# Fitting an antibody to a nuclease domain

The binder covers a surface made of a strand–loop–strand segment near the target's N terminus, a nearby acidic loop and the C-terminal tail. The target is a Phage-Barnase-EndoU-ColicinE5/D-RelE like nuclease 2 domain-containing protein, and the binder is an antibody Fv.

Target sequence: MIALSRNGITIRLPDERWEHIVERHTILADKQQFVLDTLSKPDRILAGNEGALMALRELEPDRWLVVVYREENEDGFVITAFPTRRINSLNRRQQLWP

Starting design: VH: QVQLQESGPGLVKPSETLSLTCTVSGFSVTSNMQHWVRQAPGKGLEWLGVIIALGITNYNTPFTSRLTISVDTSKNQFSLKLSSVTAADTAVYYCARFGGFVIDHWGQGTLVTVSS VL: EIVLTQSPDFQSVTPKEKVTITCRASQSVKRALHWYQQKPDQSPKLLIKHASRLESGIPSRFSGSGSGTDFTLTINSLEAEDAATYYCQQLLEFPYTFGQGTKLEIK

Co-folded model of the target and the binder:
């Protein structure tokens, strides 16, 4: 599975990685397309740890999907994804886009 | 260091195809997004279009029928073809790189004059 | 298509003055608004990114502010070398668009 990031880079989501995400966050089992859409059409992109990026998109009122990913020279990959209601901690991170 | 350089004919006859090449160095033409922008003499900047990963393009609305942007990965180049030109297409043409959520590097520009 | 309207089109300015240029978007561009300086016969140069972040190597007399639809570029103490044309650009969505430009000349 792939999506294009806001920087125009191909971001890979391998089936093995997706299975681990769903194992940890079963609410995401039927939301694979929403994870891909969060990469291509996020509400915001924040700085993650150690050069990772965090794409955010509202799932429902007061609940956000966070997709953590890395960009490399010609492609990138999803590290993890998780839902959260804790927007305050995310708001302290540097916003990179828009 | 990141560099972009436009090249191509400076004079094109009306009704013919304007063809320009951007040679890039310091990065791969297949990374990021690559743009063309032009500026008619004494006028403002006009975004023409972009080529991104997998050869996907997006063209500004007035140019969708005439513009082709393409990549040659073996030469680390991307190019612009604008068909059926008129005097209104006389401009300085810039290639540019989009990375880090901005257009961060520009070529020096090349003037193309459309004249009989 | 998102239209960007700059004001003023032209301003004659005196060195050491504070100069303010505005850019108004026809719909929200959030913070995806960037400012460029262009001197005669040169390519555009990025000054301010994401509405308010100063690009590396740009003098601190330049600053930007705003979000949504209303944006401002400020030059706090104008220098003669700042005579140029200034453009805003939105990078939120295709087609990307520029403002019409603001030309600053030294009085």
């Amino acid at each position: 599975m792939i999506a294009l990031s806001r920087n125009g880079i191909t971001i890979r989501l391998p089936d093995e990685r997706w299975e681990h995400i769903v194992e940890r966050h079963t609410i995401l089992a039927d939301k694979q397309q929403f994870v891909l859409d969060t990469l291509s059409k996020p509400d915001r992109i924040l700085a993650g740890n150690e050069g990772a990026l965090m794409a955010l998109r509202e799932l429902e009122p007061d609940r956000w999907l966070v997709v953590v990913y890395r960009e490399e020279n010609e492609d990138g990959f999803v590290i993890t994804a998780f839902p959260t209601r804790r927007i305050n901690s995310l708001n302290r991170r540097q916003q990179l886009w828009p | 260091q990141v560099q972009l350089q436009e090249s191509g004919p400076g004079l094109v006859k009306p009704s013919e195809t304007l063809s320009l090449t951007c040679t890039v160095s310091g990065f791969s033409v297949t990374s990021n997004m690559q743009h063309w922008v032009r500026q008619a003499p004494g006028k403002g900047l006009e975004w023409l279009g972009v080529i991104i990963a997998l050869g996907i393009t997006n063209y500004n609305t007035p140019f969708t029928s005439r513009l082709t942007i393409s990549v040659d990965t073996s030469k680390n180049q991307f190019s612009l073809k604008l068909s059926s030109v008129t005097a209104a297409d006389t401009a300085v043409y810039y290639c540019a790189r989009f990375g880090g959520f901005v257009i961060d590097h520009w070529g020096q520009g090349t003037l193309v004059t459309v004249s009989s | 298509e998102i239209v960007l309207t700059q004001s003023p089109d032209f301003q004659s300015v005196t060195p050491k003055e504070k100069v303010t240029i505005t850019c108004r978007a026809s719909q929200s561009v959030k913070r995806a608004l960037h400012w460029y300086q262009q001197k005669p016969d040169q390519s555009p140069k990025l000054l301010i990114k994401h509405a308010s972040r100063l690009e590396s190597g740009i003098p601190s007399r330049f600053s930007g502010s705003g979000s949504g639809t209303d944006f401002t570029l400020t030059i706090n103490s104008l220098e003669a070398e700042d005579a140029a044309t200034y453009y805003c650009q939105q990078l939120l969505e295709f087609p990307y668009t520029f403002g019409q430009g603001t030309k600053l000349e030294i009085k």

All structures and binding outcomes here are computed predictions, not measurements. Numbering is sequential along each chain. Binder residues are marked heavy or light, and unmarked residues belong to the target.

Initially, heavy Ser28 and heavy Thr30 hydrogen-bond to Glu74, while heavy Phe101 rests against Arg6, Asn7, Ile45, Leu96 and Trp97. Each step modifies the working design, meaning the best so far.

## Step 1

Problem: Can heavy A53L + light L92N out-bind the starting design?

Solution: No, it is predicted to fall far short. Heavy Ala53 originally grazes Leu4, Gly8 and Thr10, while light Leu92 lies against Trp97 and hydrogen-bonds through its backbone to Arg6. Crowding or lost hydrophobic contact could be responsible, but the variant cannot be placed reliably.

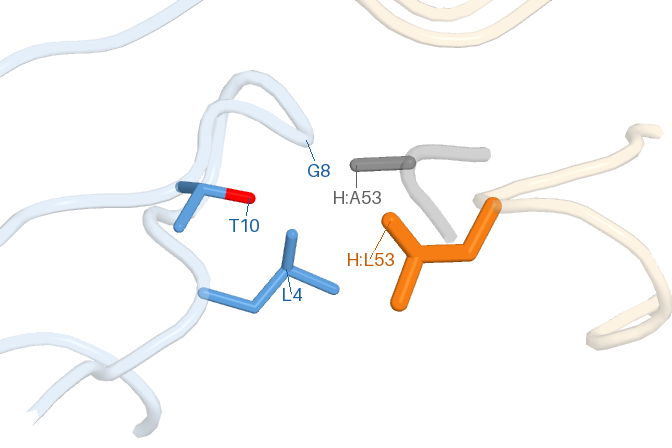
Heavy A53L near target Leu4, Gly8 and Thr10, with the old side chain gray, the new one orange and target residues blue. Here and below, any dashes link polar atoms that lie close in one sampled model; a bond that most other predictions lack is treated as absent in the text.

## Step 2

Problem: Is heavy M33Q + light L91N a better binder than the working design?

Solution: Yes, it is predicted to be better, and both changes carry forward. Heavy Met33 rests on Asn7 and Gly8; glutamine keeps the Asn7 contact and hydrogen-bonds to the Arg6 backbone. Light residue 91 trades a faint Trp97 contact for a backbone hydrogen bond to Arg6.

Heavy Ala53 gains a backbone bond with Gly8, while heavy Gly100 and heavy Phe101 lose theirs to Asn7. This target loop appears to suit polar partners, though neither change is tested alone.

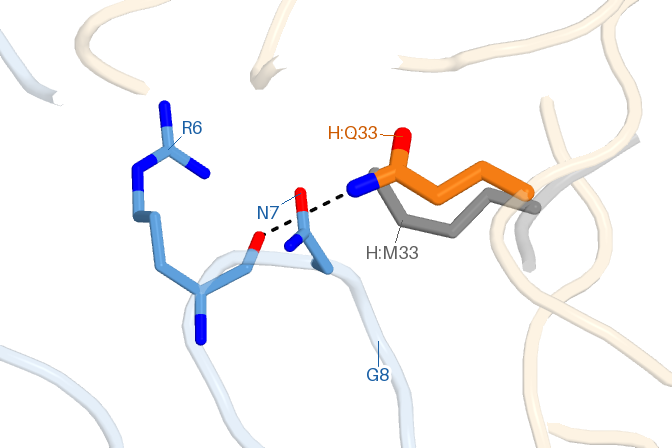
Heavy M33Q near target Arg6, Asn7 and Gly8.

## Step 3

Problem: What is the call on light A32I: keep, cut or indifferent?

Solution: Cut; predicted binding worsens sharply. Light Ala32 just reaches Pro98, and isoleucine leaves no dependable model of the complex. There may be too little room for a branched side chain.

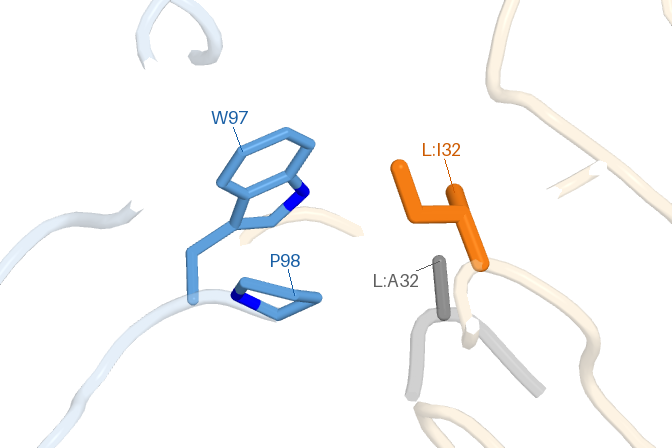
Light A32I near target Trp97 and Pro98.

## Step 4

Problem: Is heavy L54K predicted to be the better binder?

Solution: No, it is predicted to be far worse. Heavy Leu54 brushes Ile2 and Thr10, a patch that may tolerate charge poorly. The lysine variant's placement is too uncertain to confirm this.

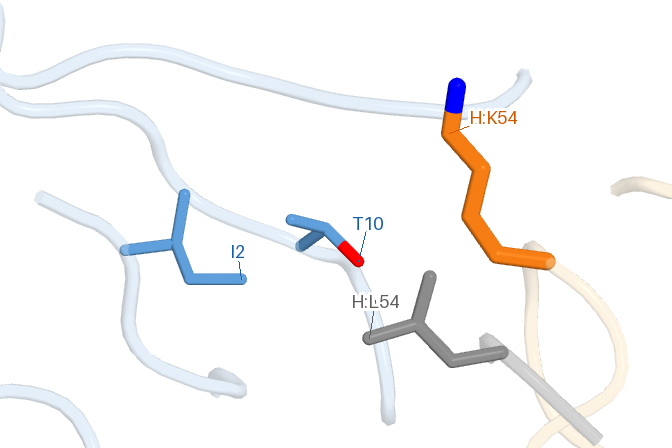
Heavy L54K near target Ile2 and Thr10.

## Step 5

Problem: Would you expect heavy N32G to destabilise the complex?

Solution: No, the complex is predicted to be stabilised, and the change is kept. Heavy Asn32 only skims Asn7, Gly8 and Ile9, whereas glycine makes a backbone-to-backbone hydrogen bond with Gly8. Heavy Ser31 also gains a bond to the Glu74 backbone. Removing the side chain probably lets the main chains approach.

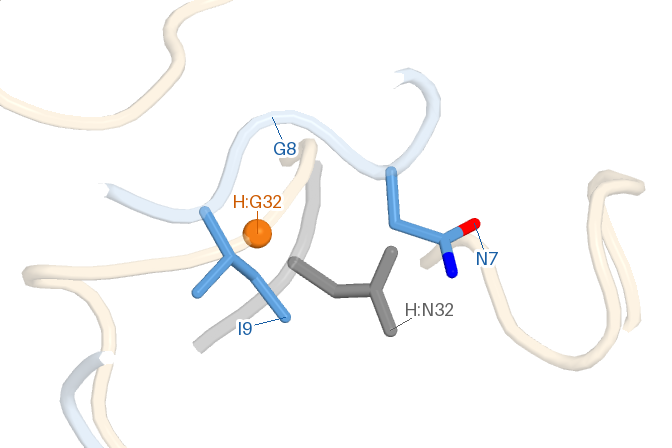
Heavy N32G near target Asn7, Gly8 and Ile9.

## Step 6

Problem: Is heavy G100N favourable for binding?

Solution: It is predicted to be neutral and is not kept. Glycine has no consistent contact, and asparagine only grazes Asn7. New hydrogen bonds from heavy Ser31 to Asn73 and heavy Phe101 to Asn7 may offset one lost between light Arg53 and Gln95.

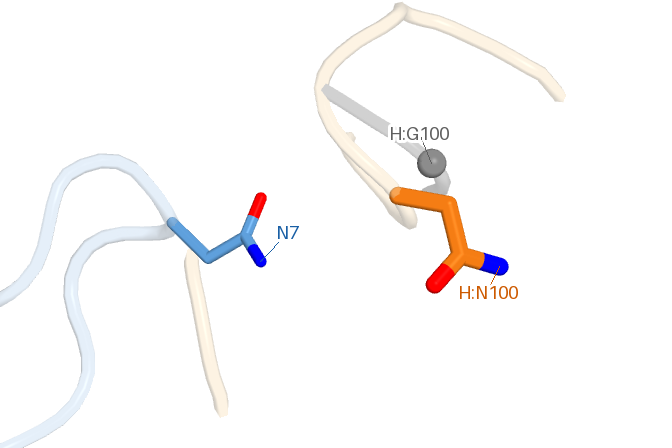
Heavy G100N near target Asn7.

## Step 7

Problem: Can heavy S28H + heavy I52M out-bind the working design?

Solution: No, the prediction is a tie, so neither is adopted. Heavy His28 preserves serine's hydrogen bond to Glu74 and leans on Asn73 and Glu74. Heavy Met52 adds Leu4 to isoleucine's Gly8 contact. Losing the bond between heavy Gly32 and Gly8 may cancel these gains.

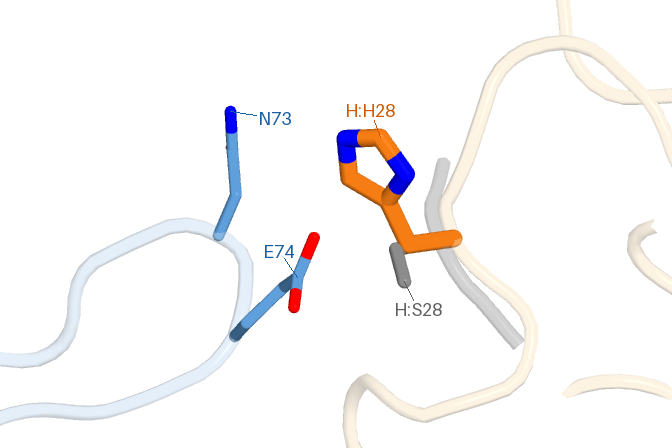
Heavy S28H near target Asn73 and Glu74.

## Step 8

Problem: Does light R31S make a better binder?

Solution: No, the two are predicted to be on par, and arginine stays. The shorter serine gives up most of the contact with Pro98, suggesting that this contact contributes little.

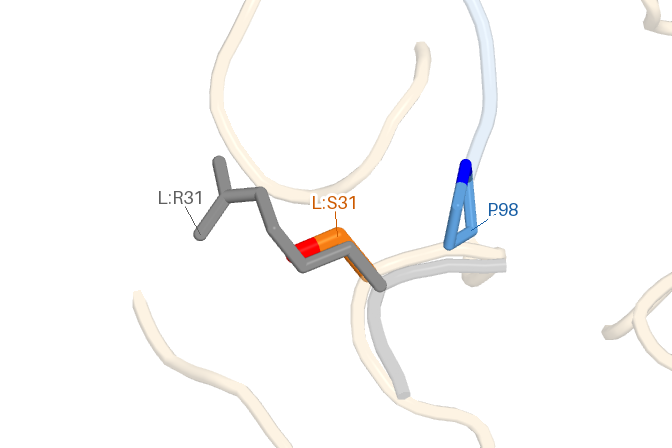
Light R31S near target Pro98.

## Step 9

Problem: Keep, cut or indifferent: heavy T30H + heavy A53H?

Solution: Cut; predicted binding worsens. Heavy His30 touches Glu74 without threonine's hydrogen bond. Heavy His53 bonds to Thr10 but loses alanine's backbone pairing with Gly8. Small residues may preserve these bonds better, though either change could be responsible.

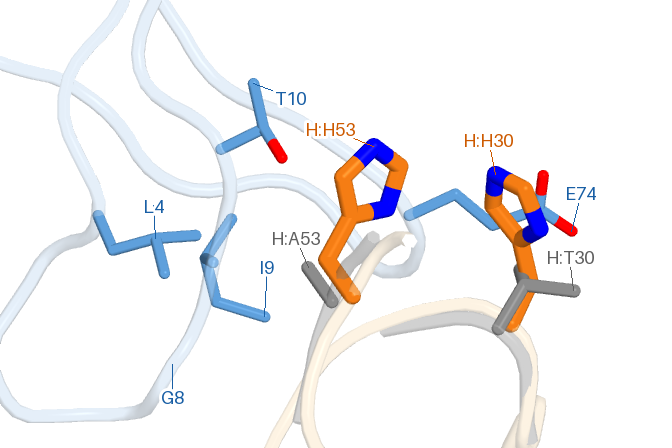
Heavy A53H + heavy T30H near target Leu4, Gly8, Ile9, Thr10 and Glu74.

## Step 10

Problem: Is heavy G32Y predicted to bind better?

Solution: No, it is predicted to bind far worse. Tyrosine forfeits the backbone bond with Gly8 and merely brushes Asn7 and Ile9. Heavy Thr30 loses its bond to Glu74, and heavy Phe98 its packing against Asn7. The ring plausibly holds the surfaces apart.

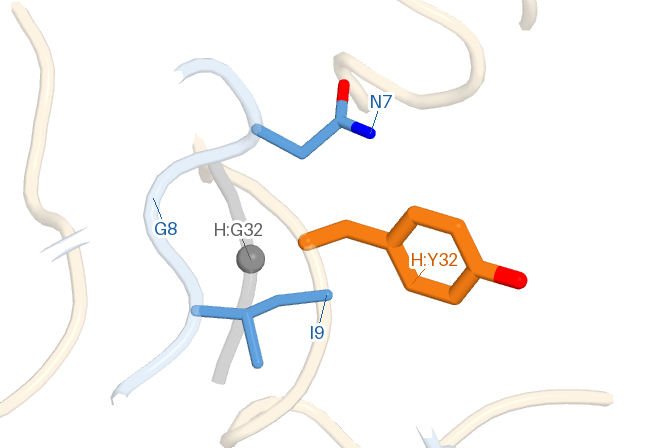
Heavy G32Y near target Asn7, Gly8 and Ile9.

## Step 11

Problem: Would heavy S28H + heavy F98N destabilise the complex?

Solution: No, predicted stability stays about the same, and the working design stands. Heavy His28 touches Glu74 without serine's hydrogen bond, and heavy Asn98 meets Asn7 more loosely than phenylalanine does. Other bonds to Glu74 disappear, perhaps balanced by new ones such as light Tyr96 to Arg6.

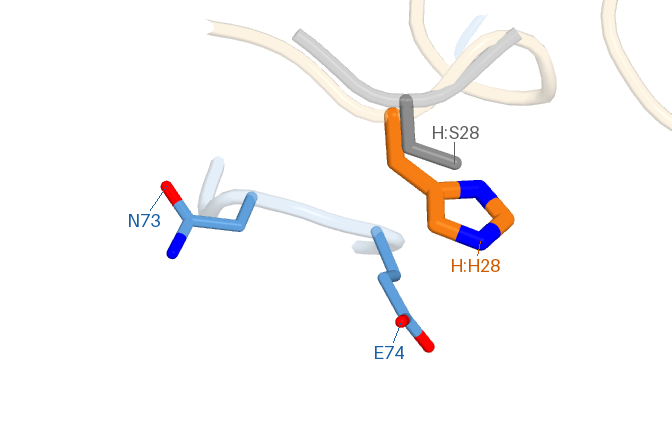
Heavy S28H near target Asn73 and Glu74.

## Step 12

Problem: Is heavy I52M favourable on its own?

Solution: It is computed to be neutral and is set aside. Both side chains lie against Gly8. Heavy Ile56 gains contact with Leu4 and heavy Ser31 bonds to the Asn73 backbone, without evident benefit.

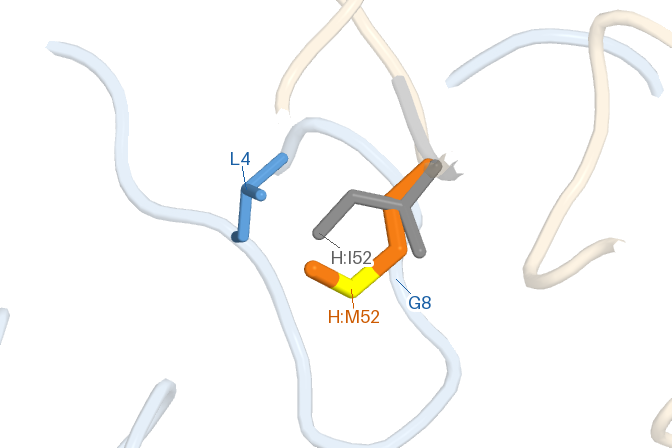
Heavy I52M near target Leu4 and Gly8.

## Step 13

Problem: Can the heavy-chain combination T30S + I52M + F98N + G100N out-bind the working design?

Solution: Yes, it is predicted to, and all four changes carry forward. Heavy Ser30 retains the Glu74 bond, and heavy Met52 reaches Leu4 as well as Gly8. Heavy Asn98 replaces ring packing with a hydrogen bond to Asn7, which heavy Asn100 grazes.

Bonds form from heavy Phe101 to Asn7 and light Tyr96 to Arg6, and heavy Ile56 meets Leu4, while light Arg53 loses its Gln95 bond. Three of these changes appear in earlier ties, so they may cooperate, but heavy T30S is never isolated.

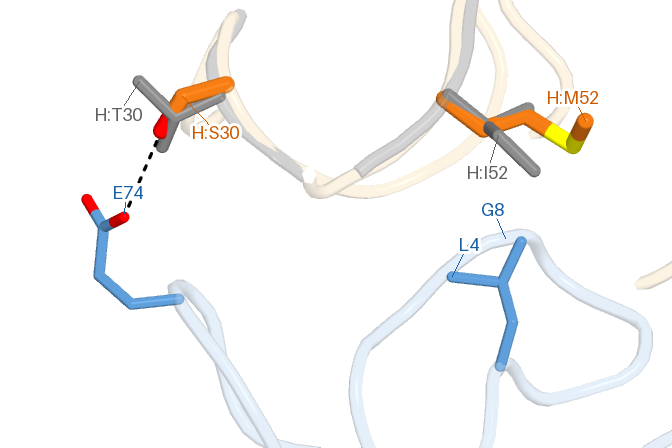
Heavy I52M + heavy T30S near target Leu4, Gly8 and Glu74.

## Step 14

Problem: Is the heavy F101Y version a better binder?

Solution: No, it is modelled as on par, and phenylalanine stays. Both rings contact Arg6, Asn7, Ile45, Leu96 and Trp97, and the backbone bond to Asn7 persists. The added hydroxyl seems tolerated but unnecessary.

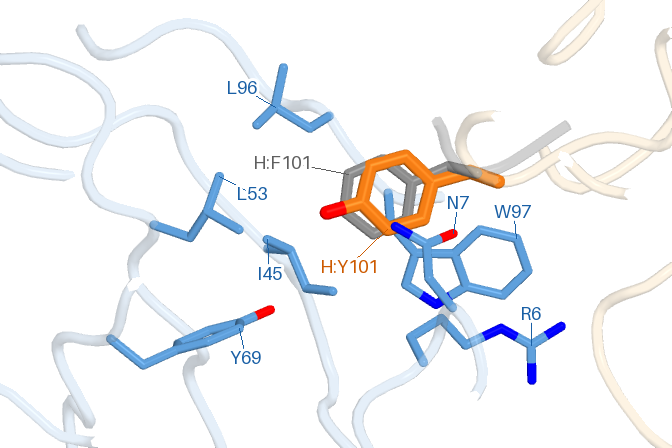
Heavy F101Y among target Arg6, Asn7, Ile45, Leu53, Tyr69, Leu96 and Trp97.

## Step 15

Problem: Keep, cut or indifferent: heavy S30T + heavy F101N + light R53L + light N91Q?

Solution: Cut; predicted binding worsens greatly. Heavy Asn101 keeps the backbone bond to Asn7 but packs only against Trp97. Heavy Thr30 loses Glu74, and heavy Asn98 its Asn7 bond. Light Leu53 loses arginine's faint contacts with the target's tail, while light Gln91 retains the Arg6 bond. Removing the ring is a plausible cause, but the four effects cannot be separated.

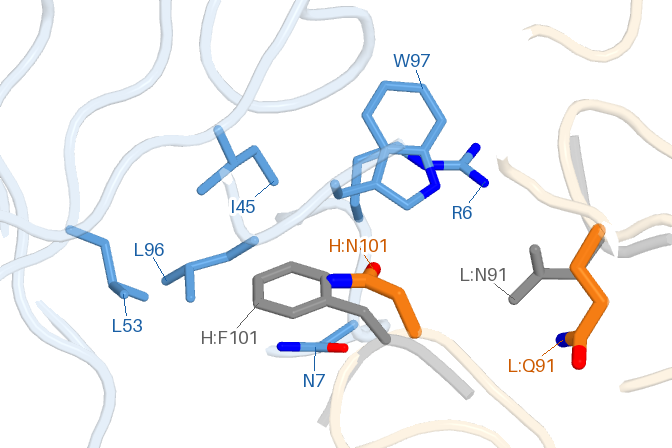
Heavy F101N + light N91Q among target Arg6, Asn7, Ile45, Leu53, Leu96 and Trp97.

## Step 16

Problem: Is heavy G32Y + heavy N98L + heavy N100V + light N91A predicted to bind better?

Solution: No, it is predicted to be far worse and is dropped. The replaced residues supply hydrogen bonds to Arg6, Asn7 and Gly8, and no trustworthy arrangement emerges for the variant. Heavy G32Y is damaging alone and may suffice to explain this.

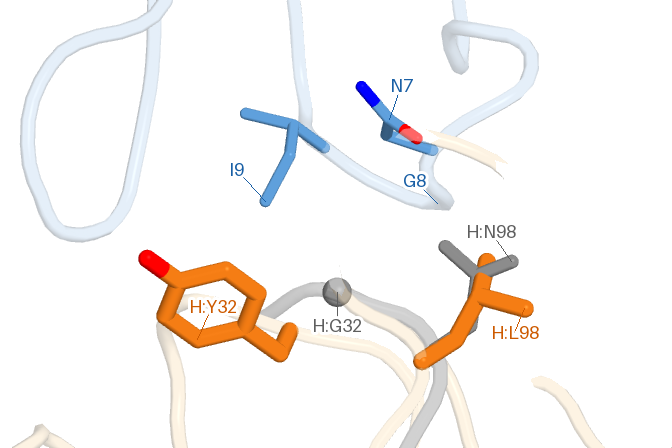
Heavy G32Y + heavy N98L near target Asn7, Gly8 and Ile9.

## What the target wants

The best design comes from step 13 and is predicted to bind far better than the start. It carries heavy T30S + N32G + M33Q + I52M + F98N + G100N and light L91N.

Final design: VH: QVQLQESGPGLVKPSETLSLTCTVSGFSVSSGQQHWVRQAPGKGLEWLGVIMALGITNYNTPFTSRLTISVDTSKNQFSLKLSSVTAADTAVYYCARNGNFVIDHWGQGTLVTVSS VL: EIVLTQSPDFQSVTPKEKVTITCRASQSVKRALHWYQQKPDQSPKLLIKHASRLESGIPSRFSGSGSGTDFTLTINSLEAEDAATYYCQQNLEFPYTFGQGTKLEIK

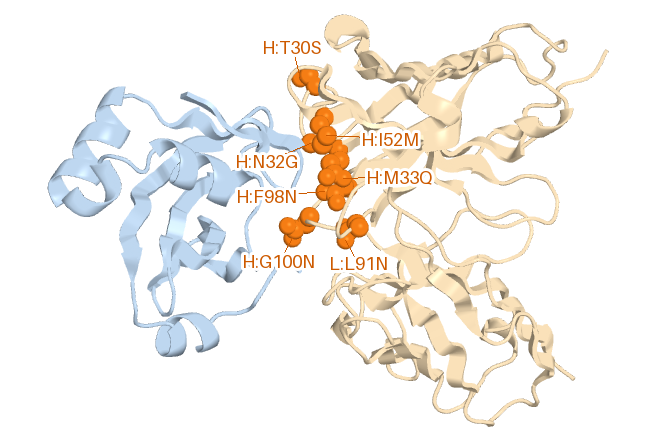
The final complex, with the target pale blue, the binder pale orange and side chains that differ from the start as orange spheres.

The predictions favour a close, hydrogen-bonded fit around Arg6, Asn7 and Gly8. Heavy Gly32 has the clearest individual support and, like heavy Ala53, pairs its backbone with Gly8. Polar heavy Gln33, heavy Asn98 and light Asn91 are supported in combinations, with light Leu92 and light Tyr96 adding bonds to Arg6.

Around this centre, they favour an aromatic ring at heavy 101, small hydroxyl side chains at heavy 30 and 31 facing Glu74, and hydrophobic residues at heavy 52, 54 and 56 along Leu4 and Thr10. Heavy 28 and light 31 appear more tolerant. They disfavour bulk at heavy 32, light 32 and probably heavy 53, as well as lysine at heavy 54.